Designing a minibinder against a histidine phosphatase family protein

The starting design is a helical minibinder of 94 residues that rests mainly on its first helix, its fifth helix and its C-terminal tail. Its target is a histidine phosphatase family protein from Actinomycetota. All structures and mutation effects here are inferred by computation, not measured.

Target sequence: MVRLRLVRHGETADHAARRFLGWRDVPLSAEGRLHARALRERLADGDYAGVWSSDLRRAVETARLARGEPRRDPRLRELDFGELEGRRWEELDARTQAALAAFDGFAAPGGETTEAFRARVVAFFDELAPGDHLVFTHGGVIRLVTRRCTGEDVYVPPCGIVDVVWGGGTTRTSGPSPR

Starting binder sequence: DAEERLREFLELASEKAPPRLKELFESLKEVLDEDDPEKRRKAAERFVERLAKIIGLKKAVADRIEEALSNDPNYKDRKEEFVNSLGPELFGFS

Predicted complex (target, then binder):
């Protein structure tokens, strides 16, 4: 049985500007680093078969501050937005917005399709040995994995935590939730 | 013009979005279409409740959003700006 603890990376400066990042390799903001350090206590007691991260700086930095040096894998990156990187939501036409909301049938010019994104993310998780895995990643990956495992997309704030069983059932949402 | 784009998005997204997002977008349409202040307040409460379940909102933030959607005489412009600022958050693209 593969149990996943998925962590969305902390805030970046571009988060406040509300621009798509994709594969742009920006660091955490000061606030993002503060929130990532605050995860340390919550993650201290975990006994993980693996601690993994996207290889993008914001995810790696979150992992280092929250737990320690992760094993990096580029298959855990956010969707590659290609030419849409740096744009704001309101700059997209309605059809593009709707495809992103559905998170299916989307293709970014110069980036990747939702099909290619799904394939690389699924391949990573399918390769995991049995046990509990801590994974520092991005909102799109968390959305994909939770949809696949439970039938519902889960959206967490930066540094938010979601627990799921890979290939099945139980979702627990925890972390710095503004609830 | 910005409102036309928002309404087009809501129509397209309501057809294709996952169930909880579909319900969210339908409740936002109810707020946009309601001219009666008391009914609009009720619709805004439903929208904020659904949004909070999706992305988790602190009570103070939820109360500010509900007030802006129901009571601001310029709510049309602020509402569209608010929804547009949520795109990256709702869809996990940071």
């Amino acid at each position: 049985m593969v149990r996943l603890r998925l962590v969305r990376h902390g805030e970046t400066a571009d988060h406040a500007a509300r621009r798509f990042l994709g594969w742009r390799d920006v660091p955490l903001s000061a606030e993002g680093r503060l929130h990532a350090r605050a995860l340390r206590e919550r993650l201290a007691d975990g006994d993980y078969a693996g601690v993994w991260s996207s290889d993008l700086r914001r995810a790696v930095e979150t992992a280092r501050l929250a737990r320690g040096e992760p094993r990096r894998d580029p298959r855990l990156r956010e969707l590659d937005f290609g030419e849409l990187e740096g744009r704001r939501w309101e700059e997209l036409d309605a059809r593009t917005q709707a495809a992103l909301a559905a998170f299916d049938g989307f293709a970014a010019p110069g980036g990747e399709t939702t099909e290619a994104f799904r394939a690389r993310v699924v391949a990573f998780f399918d390769e995991l040995a049995p046990g509990d895995h801590l994974v520092f990643t991005h909102g799109g990956v968390i959305r994909l994995v939770t949809r696949r495992c439970t039938g519902e997309d889960v959206y967490v704030p930066p540094c938010g935590i979601v627990d799921v069983v890979w290939g099945g059932g139980t979702t627990r949402t925890s972390g710095p939730s503004p609830r | 013009d910005a409102e036309e784009r928002l309404r087009e998005f809501l129509e397209l997204a309501s057809e294709k979005a996952p169930p909880r997002l579909k319900e969210l977008f339908e409740s936002l349409k109810e707020v946009l279409d309601e001219d009666d202040p008391e009914k609009r307040r009720k619709a805004a409460e439903r929208f904020v409740e659904r949004l909070a379940k999706i992305i988790g909102l602190k009570k103070a933030v939820a109360d500010r959003i509900e007030e802006a959607l129901s009571n601001d005489p310029n709510y049309k412009d602020r509402k569209e700006e608010f929804v547009n600022s949520l795109g990256p958050e709702l869809f996990g693209f940071s």

In helix 1, binder Glu8, Phe9 and Leu12 lie along an alanine-rich target helix, while Phe9 joins Asn84, Pro88 and Phe91 of helix 5 around target Trp89. In the tail, binder Phe93 sits among target Phe20, Phe81, Leu100 and Phe103. Binder Arg20 forms a salt bridge with target Glu152. Every mutation is in the binder, and each design is built from and compared with the best so far, the incumbent.

The first design has valine in place of Leu21 and methionine in place of Lys58. Leu21, in helix 2, grazes target Ala101, Arg143 and Tyr155, while Lys58, in a loop, has no lasting contact. Predicted affinity decreases sharply, and no reliable bound arrangement emerges. Valine's poor fit to helices may contribute, but either mutation could be responsible.

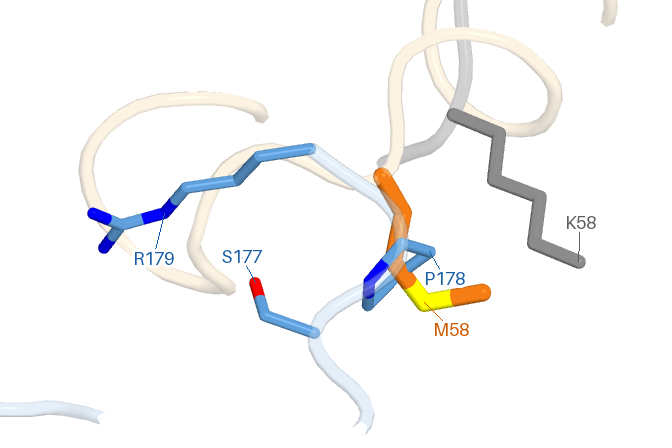
Methionine (orange) in place of Lys58 (gray), laid onto the earlier design's pose, with target Ser177, Pro178 and Arg179 (blue). The close-ups each come from a single predicted structure, whose polar contacts are dashed; a bond that most other predictions lack is treated as absent in the text.

Next come proline in place of Ala13 and arginine in place of Asn84. Ala13, in helix 1, brushes target Ala98 and Ala101, and Asn84 rests against target Trp89 and Glu90. This design ranks far lower, and its placement is uncertain. Proline lacks the backbone hydrogen a helix needs, making it a plausible culprit, though arginine is not cleared.

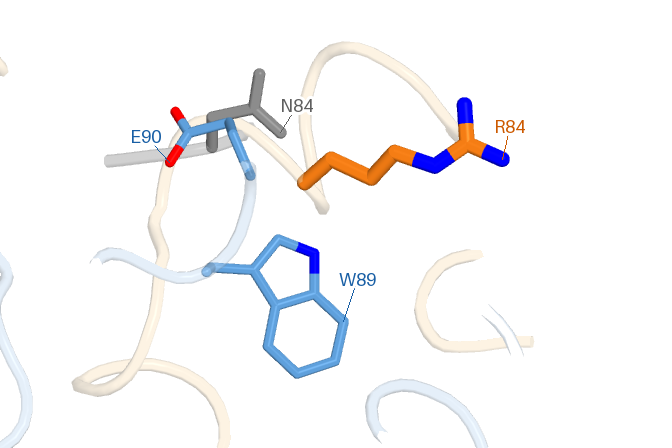
Arginine in place of Asn84, with target Trp89 and Glu90.

Arginine in place of Pro19 alters the loop before helix 2, where the proline makes no consistent contact with the target. The mutation is predicted to be damaging. No dependable complex is available to explain why, although a long, charged side chain may suit this turn poorly.

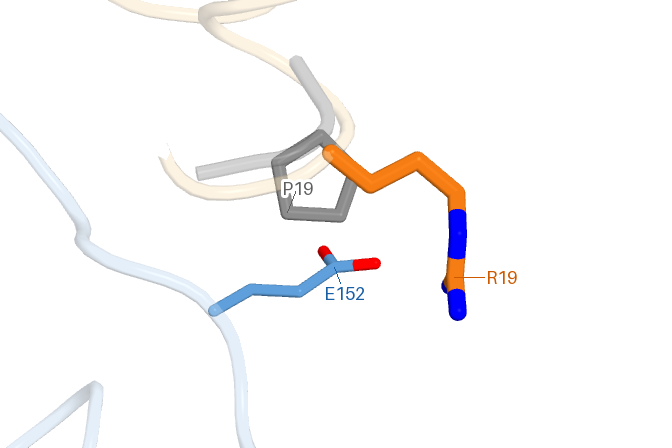
Arginine in place of Pro19, with target Glu152.

Now consider alanine in place of both Leu90 and Phe93. Leu90, in helix 5, lightly touches target Tyr155, and Phe93 occupies the target's phenylalanine-rich pocket. Predicted affinity decreases greatly, leaving no well-defined pose. Lost hydrophobic burial is a likely reason, since a methyl group cannot fill the space of either side chain.

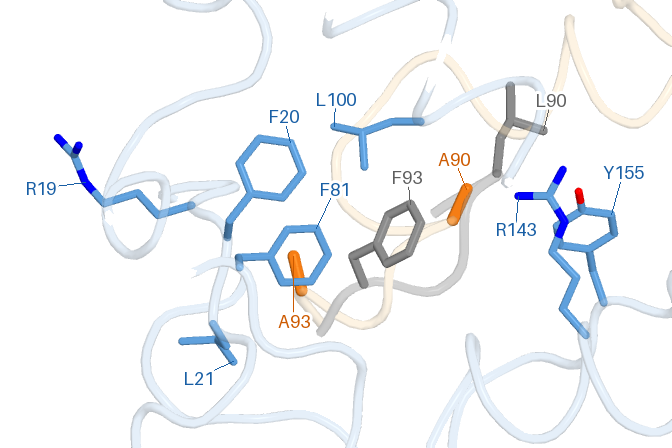
Alanines in place of Leu90 and Phe93, with target residues including Phe20, Phe81, Leu100 and Tyr155.

Phenylalanine in place of Leu12 enlarges a helix 1 residue lying against target Ala94, Arg95 and Ala98. The design ranks lower and cannot be placed with confidence. Alanines let helices approach closely, so there may be too little room for a rigid ring.

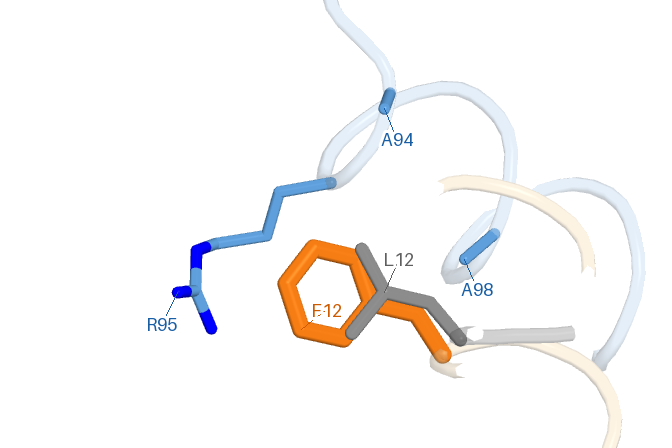
Phenylalanine in place of Leu12, with target Ala94, Arg95 and Ala98.

Another design pairs leucine in place of Lys58 with alanine in place of Ser85. The lysine has no regular partner, while Ser85, in helix 5, hydrogen-bonds through its backbone to target Arg18. The pair is predicted to be very damaging, and the binding mode is unresolved. Alanine keeps its backbone groups, so the old contacts do not readily explain this.

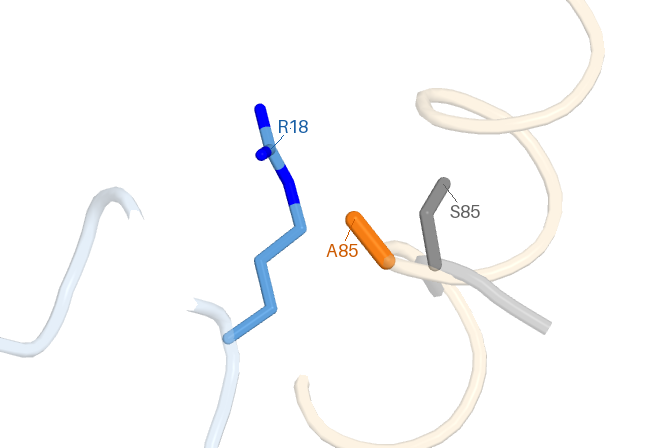
Alanine in place of Ser85, with target Arg18.

With alanine in place of Phe9, a methyl group replaces the ring that meets target Trp89, Gln97, Ala98 and Ala101. Predicted affinity decreases. No trustworthy pose results, but the ring probably helps seat helix 1 by covering nonpolar surface that alanine cannot reach.

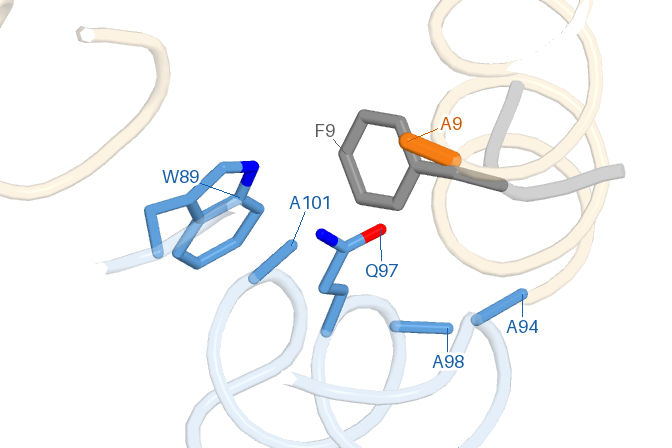
Alanine in place of Phe9, laid onto the earlier design's pose, with target Trp89, Ala94, Gln97, Ala98 and Ala101.

Arginine in place of Lys16 keeps a positive charge at the end of helix 1, where the lysine just reaches target Ala102. Predicted affinity increases, and this design becomes the incumbent. The arginine lightly touches target Ala102, Asp104 and Gly105, and binder Arg20 now also packs against target Glu152. Arginine's broad, hydrogen-bonding tip may suit the acidic loop beyond the target helix.

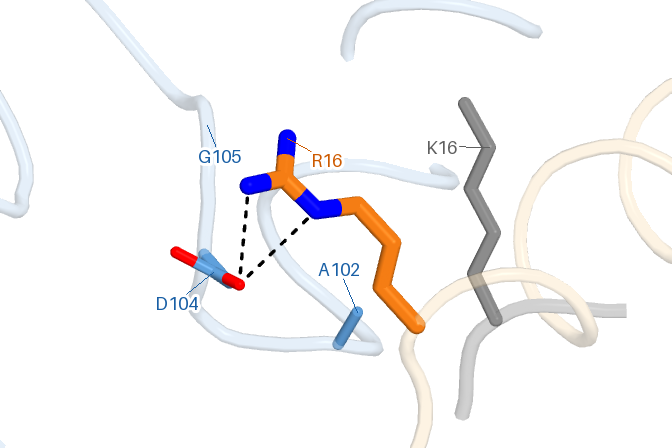
Arginine in place of Lys16, with target Ala102, Asp104 and Gly105.

The next design carries isoleucine in place of Gly87 and tryptophan in place of Gly92. Gly87, in helix 5, skims target Trp89, and Gly92, in the tail, skims target Glu78, Gly139, Gly140 and Tyr155. It ranks lower, with no convincing placement. Tryptophan may crowd the tail's route into the pocket, though its effect is not isolated.

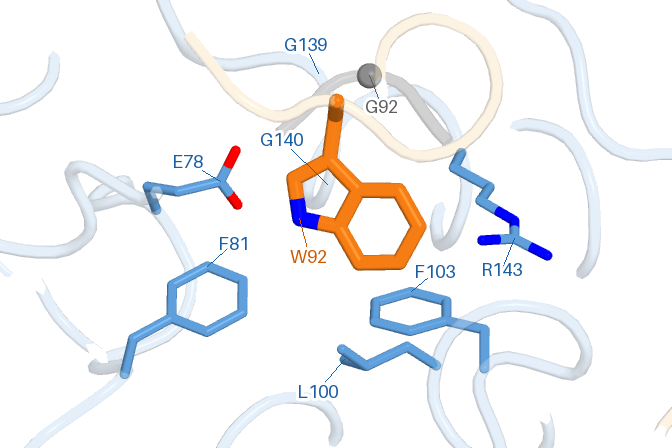
Tryptophan in place of Gly92, with target residues including Glu78, Phe103, Gly139 and Gly140.

Alanine in place of Leu12 comes together with tyrosine in place of Phe91. In the incumbent, Leu12 only brushes target Ala94, Arg95 and Ala98, while Phe91 presses against target Trp89 and Ala101. Predicted affinity decreases steeply, and the complex is poorly defined. The cost could come from shortening the leucine, burying a hydroxyl in a nonpolar site, or both.

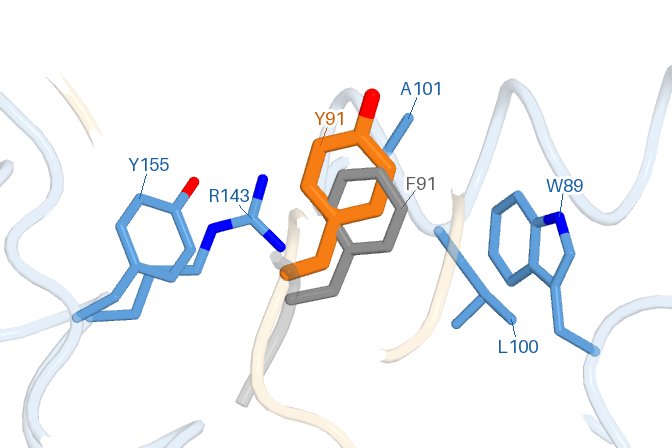
Tyrosine in place of Phe91, with target Trp89, Leu100, Ala101, Arg143 and Tyr155.

Arginine in place of Ala17 changes a loop residue just past helix 1 that grazes target Ala102. The result ranks far lower. Without a reliable pose the reason is uncertain, but this turn may lack room for a long side chain or for another positive charge beside binder Arg16.

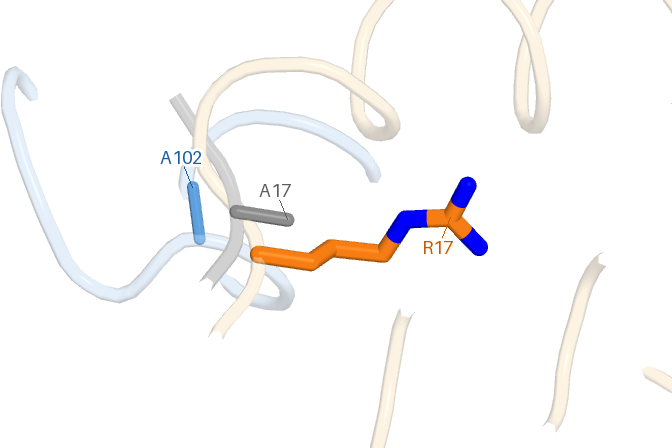
Arginine in place of Ala17, with target Ala102.

In helix 5, alanine in place of Gly87 accompanies isoleucine in place of Pro88. The glycine skims target Trp89, and the proline lies against target Arg18. The pair is predicted to be advantageous, and both mutations join Arg16 in the incumbent. Ala87 now packs against target Trp89, and Ile88 against target Arg18, Arg19, Phe20 and Trp89. Binder Arg16 gains contact with target Ala99, while binder Phe93 loses its packing with target Leu100. Fuller nonpolar coverage and a steadier helix are plausible reasons, with the credit undivided.

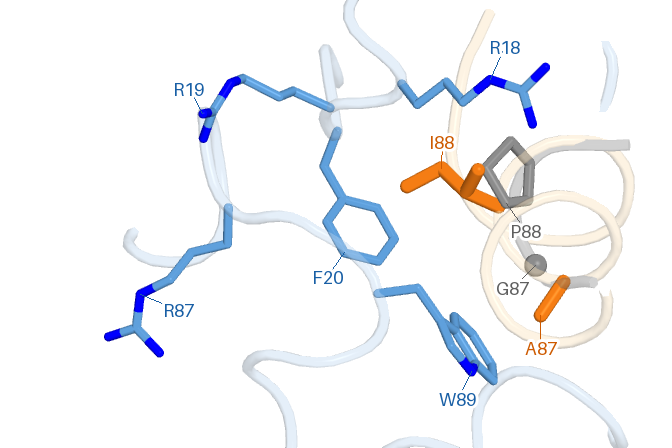
Alanine in place of Gly87 and isoleucine in place of Pro88, with target Arg18, Arg19, Phe20, Arg87 and Trp89.

Take next alanine in place of Pro18 and methionine in place of Phe93. The loop proline brushes target Ala101, Ala102, Arg147 and Asp153, and Phe93 at this stage has light contacts with target Arg8, Arg19 and Glu78. Predicted affinity decreases greatly. Ala18 keeps no stable contact, although Met93 settles against target Glu78 and Phe103. Since methionine still reaches the pocket, the loss may reflect a looser loop or the missing aromatic ring.

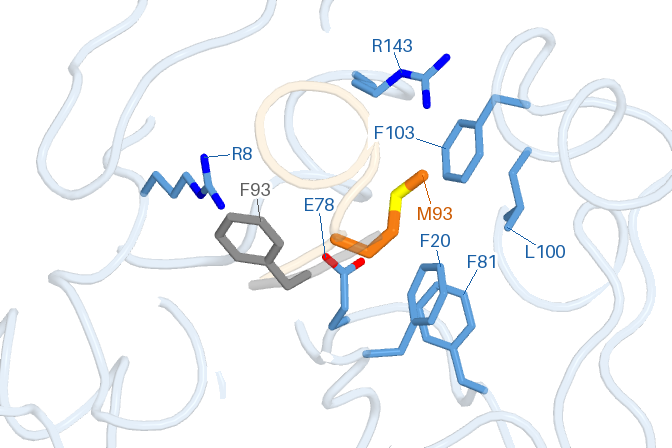
Methionine in place of Phe93, with target residues including Phe20, Glu78, Phe81 and Phe103.

Tyrosine in place of Leu21 is combined with arginine in place of Ser94. Leu21 now grazes target Ala101, Arg143 and Asp153, and the terminal serine hydrogen-bonds to target Arg8. This design ranks higher, and both mutations are carried forward. Tyr21 lightly touches target Arg143, Asp153, Val154 and Tyr155. Arg94 hydrogen-bonds through its backbone to target Arg8 and His9, and lies against target His15 while bonding to that residue's backbone.

Elsewhere, binder Glu89 gains a salt bridge with target Arg8, and binder Phe93 meets target Arg143. Packing is lost between binder Phe9 and target Ala98 and Ala101, and between binder Arg20 and target Glu152. A better-anchored tail may outweigh these losses, though the tyrosine could also contribute.

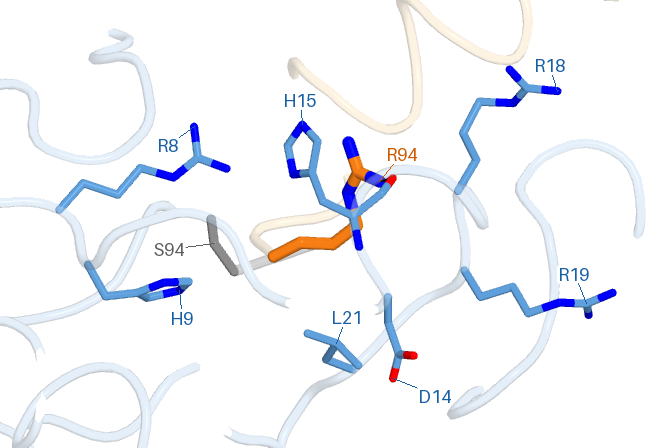
Arginine in place of Ser94, with target residues including Arg8, His9 and His15.

Methionine in place of Val83 affects a helix 5 position with no persistent target contact. Predicted affinity decreases. The methionine finds no target partner either. Binder Phe9 regains target Ala98 and Ala101, but binder Ile88 loses its packing with target Trp89, as does binder Arg16 with target Ala98. This suggests an indirect shift in how the helices sit.

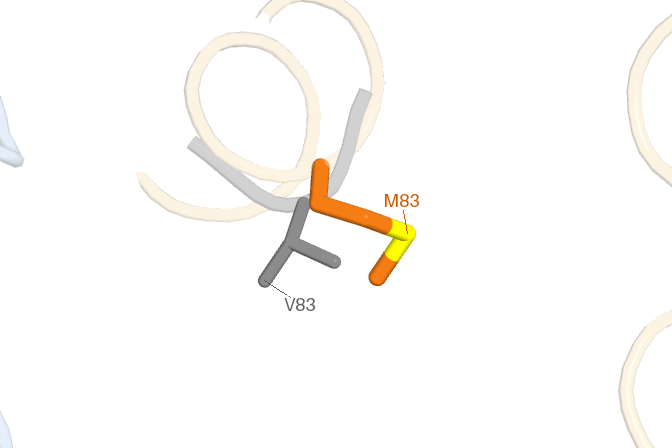
Methionine in place of Val83, with no target residue near enough to draw.

In helix 3, methionine in place of Ile55 changes a residue resting against target Tyr155. The mutation is predicted to be tolerated, ranking about level, and the incumbent stays. Methionine meets the same ring, so either hydrophobic side chain appears to serve.

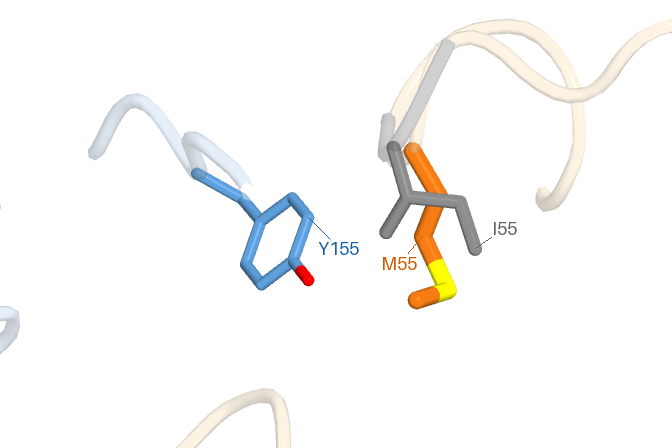
Methionine in place of Ile55, with target Tyr155.

Aspartate in place of Glu8 shortens by one carbon an acidic helix 1 side chain that lies against target Ala94. It is predicted to be highly damaging. Asp8 has no sustained target contact. With charge unchanged, the likely causes are reduced reach and aspartate's weaker preference for helices.

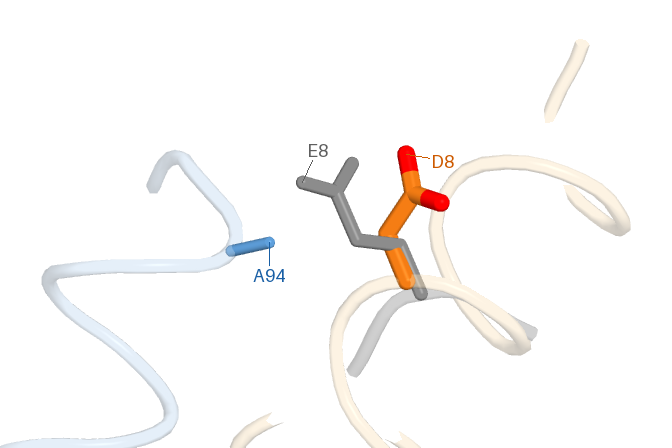
Aspartate in place of Glu8, with target Ala94.

Glycine in place of Pro19 returns to the loop before helix 2, where the proline still has no consistent target contact. Predicted affinity increases, and the mutation is kept. Glycine makes no steady contact itself, but binder Phe9, Pro18 and Tyr21 now pack against target Ala98, Ala102 and Arg143, respectively. A more flexible turn probably lets these residues settle.

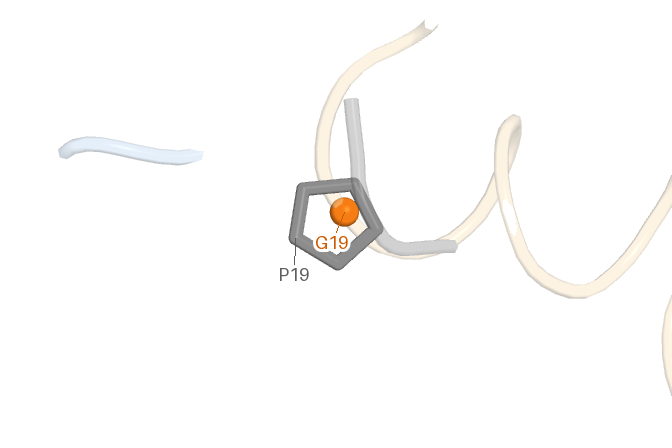
Glycine in place of Pro19, with no target residue near enough to draw.

This last design is the best overall, ranking far higher than the start and having a confidently predicted interface. It carries Arg16, Gly19, Tyr21, Ala87, Ile88 and Arg94.

Final binder sequence: DAEERLREFLELASERAPGRYKELFESLKEVLDEDDPEKRRKAAERFVERLAKIIGLKKAVADRIEEALSNDPNYKDRKEEFVNSLAIELFGFR

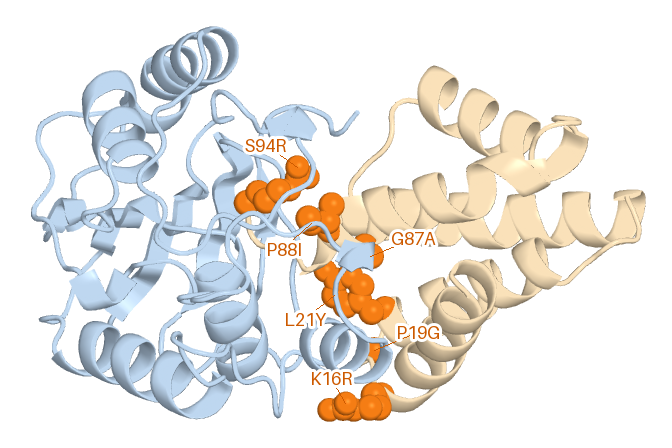
The whole final complex, with the target pale blue, the binder pale orange and side chains that differ from the start as orange spheres.

The predictions favor a binder that surrounds target Trp89 with nonpolar side chains, here Phe9, Ala87, Ile88 and Phe91. Along the target's alanine-rich helix, they favor the reach of binder Glu8, the moderate size of Leu12, and Arg16, which finally hydrogen-bonds to the backbone of target Asp104. Against target Tyr155, binder position 55 accepts isoleucine or methionine. The preferred C-terminal region puts aromatic Phe93 beside target Phe81 and Phe103, and offers polar partners, Glu89 and Arg94, to the site around target Arg8 and His9. A flexible Gly19 is favored too, with binder Tyr21 lying against target Arg143 and Asp153. The evidence at binder positions 21, 87, 88, 91, 93 and 94 comes only from paired mutations.

In the binder, the predictions disfavor shortening Glu8 or Phe9, phenylalanine at position 12, arginine at 17 or 19, and methionine at 83. Positions 19 and 83 deserve care even though neither has a lasting contact with the target.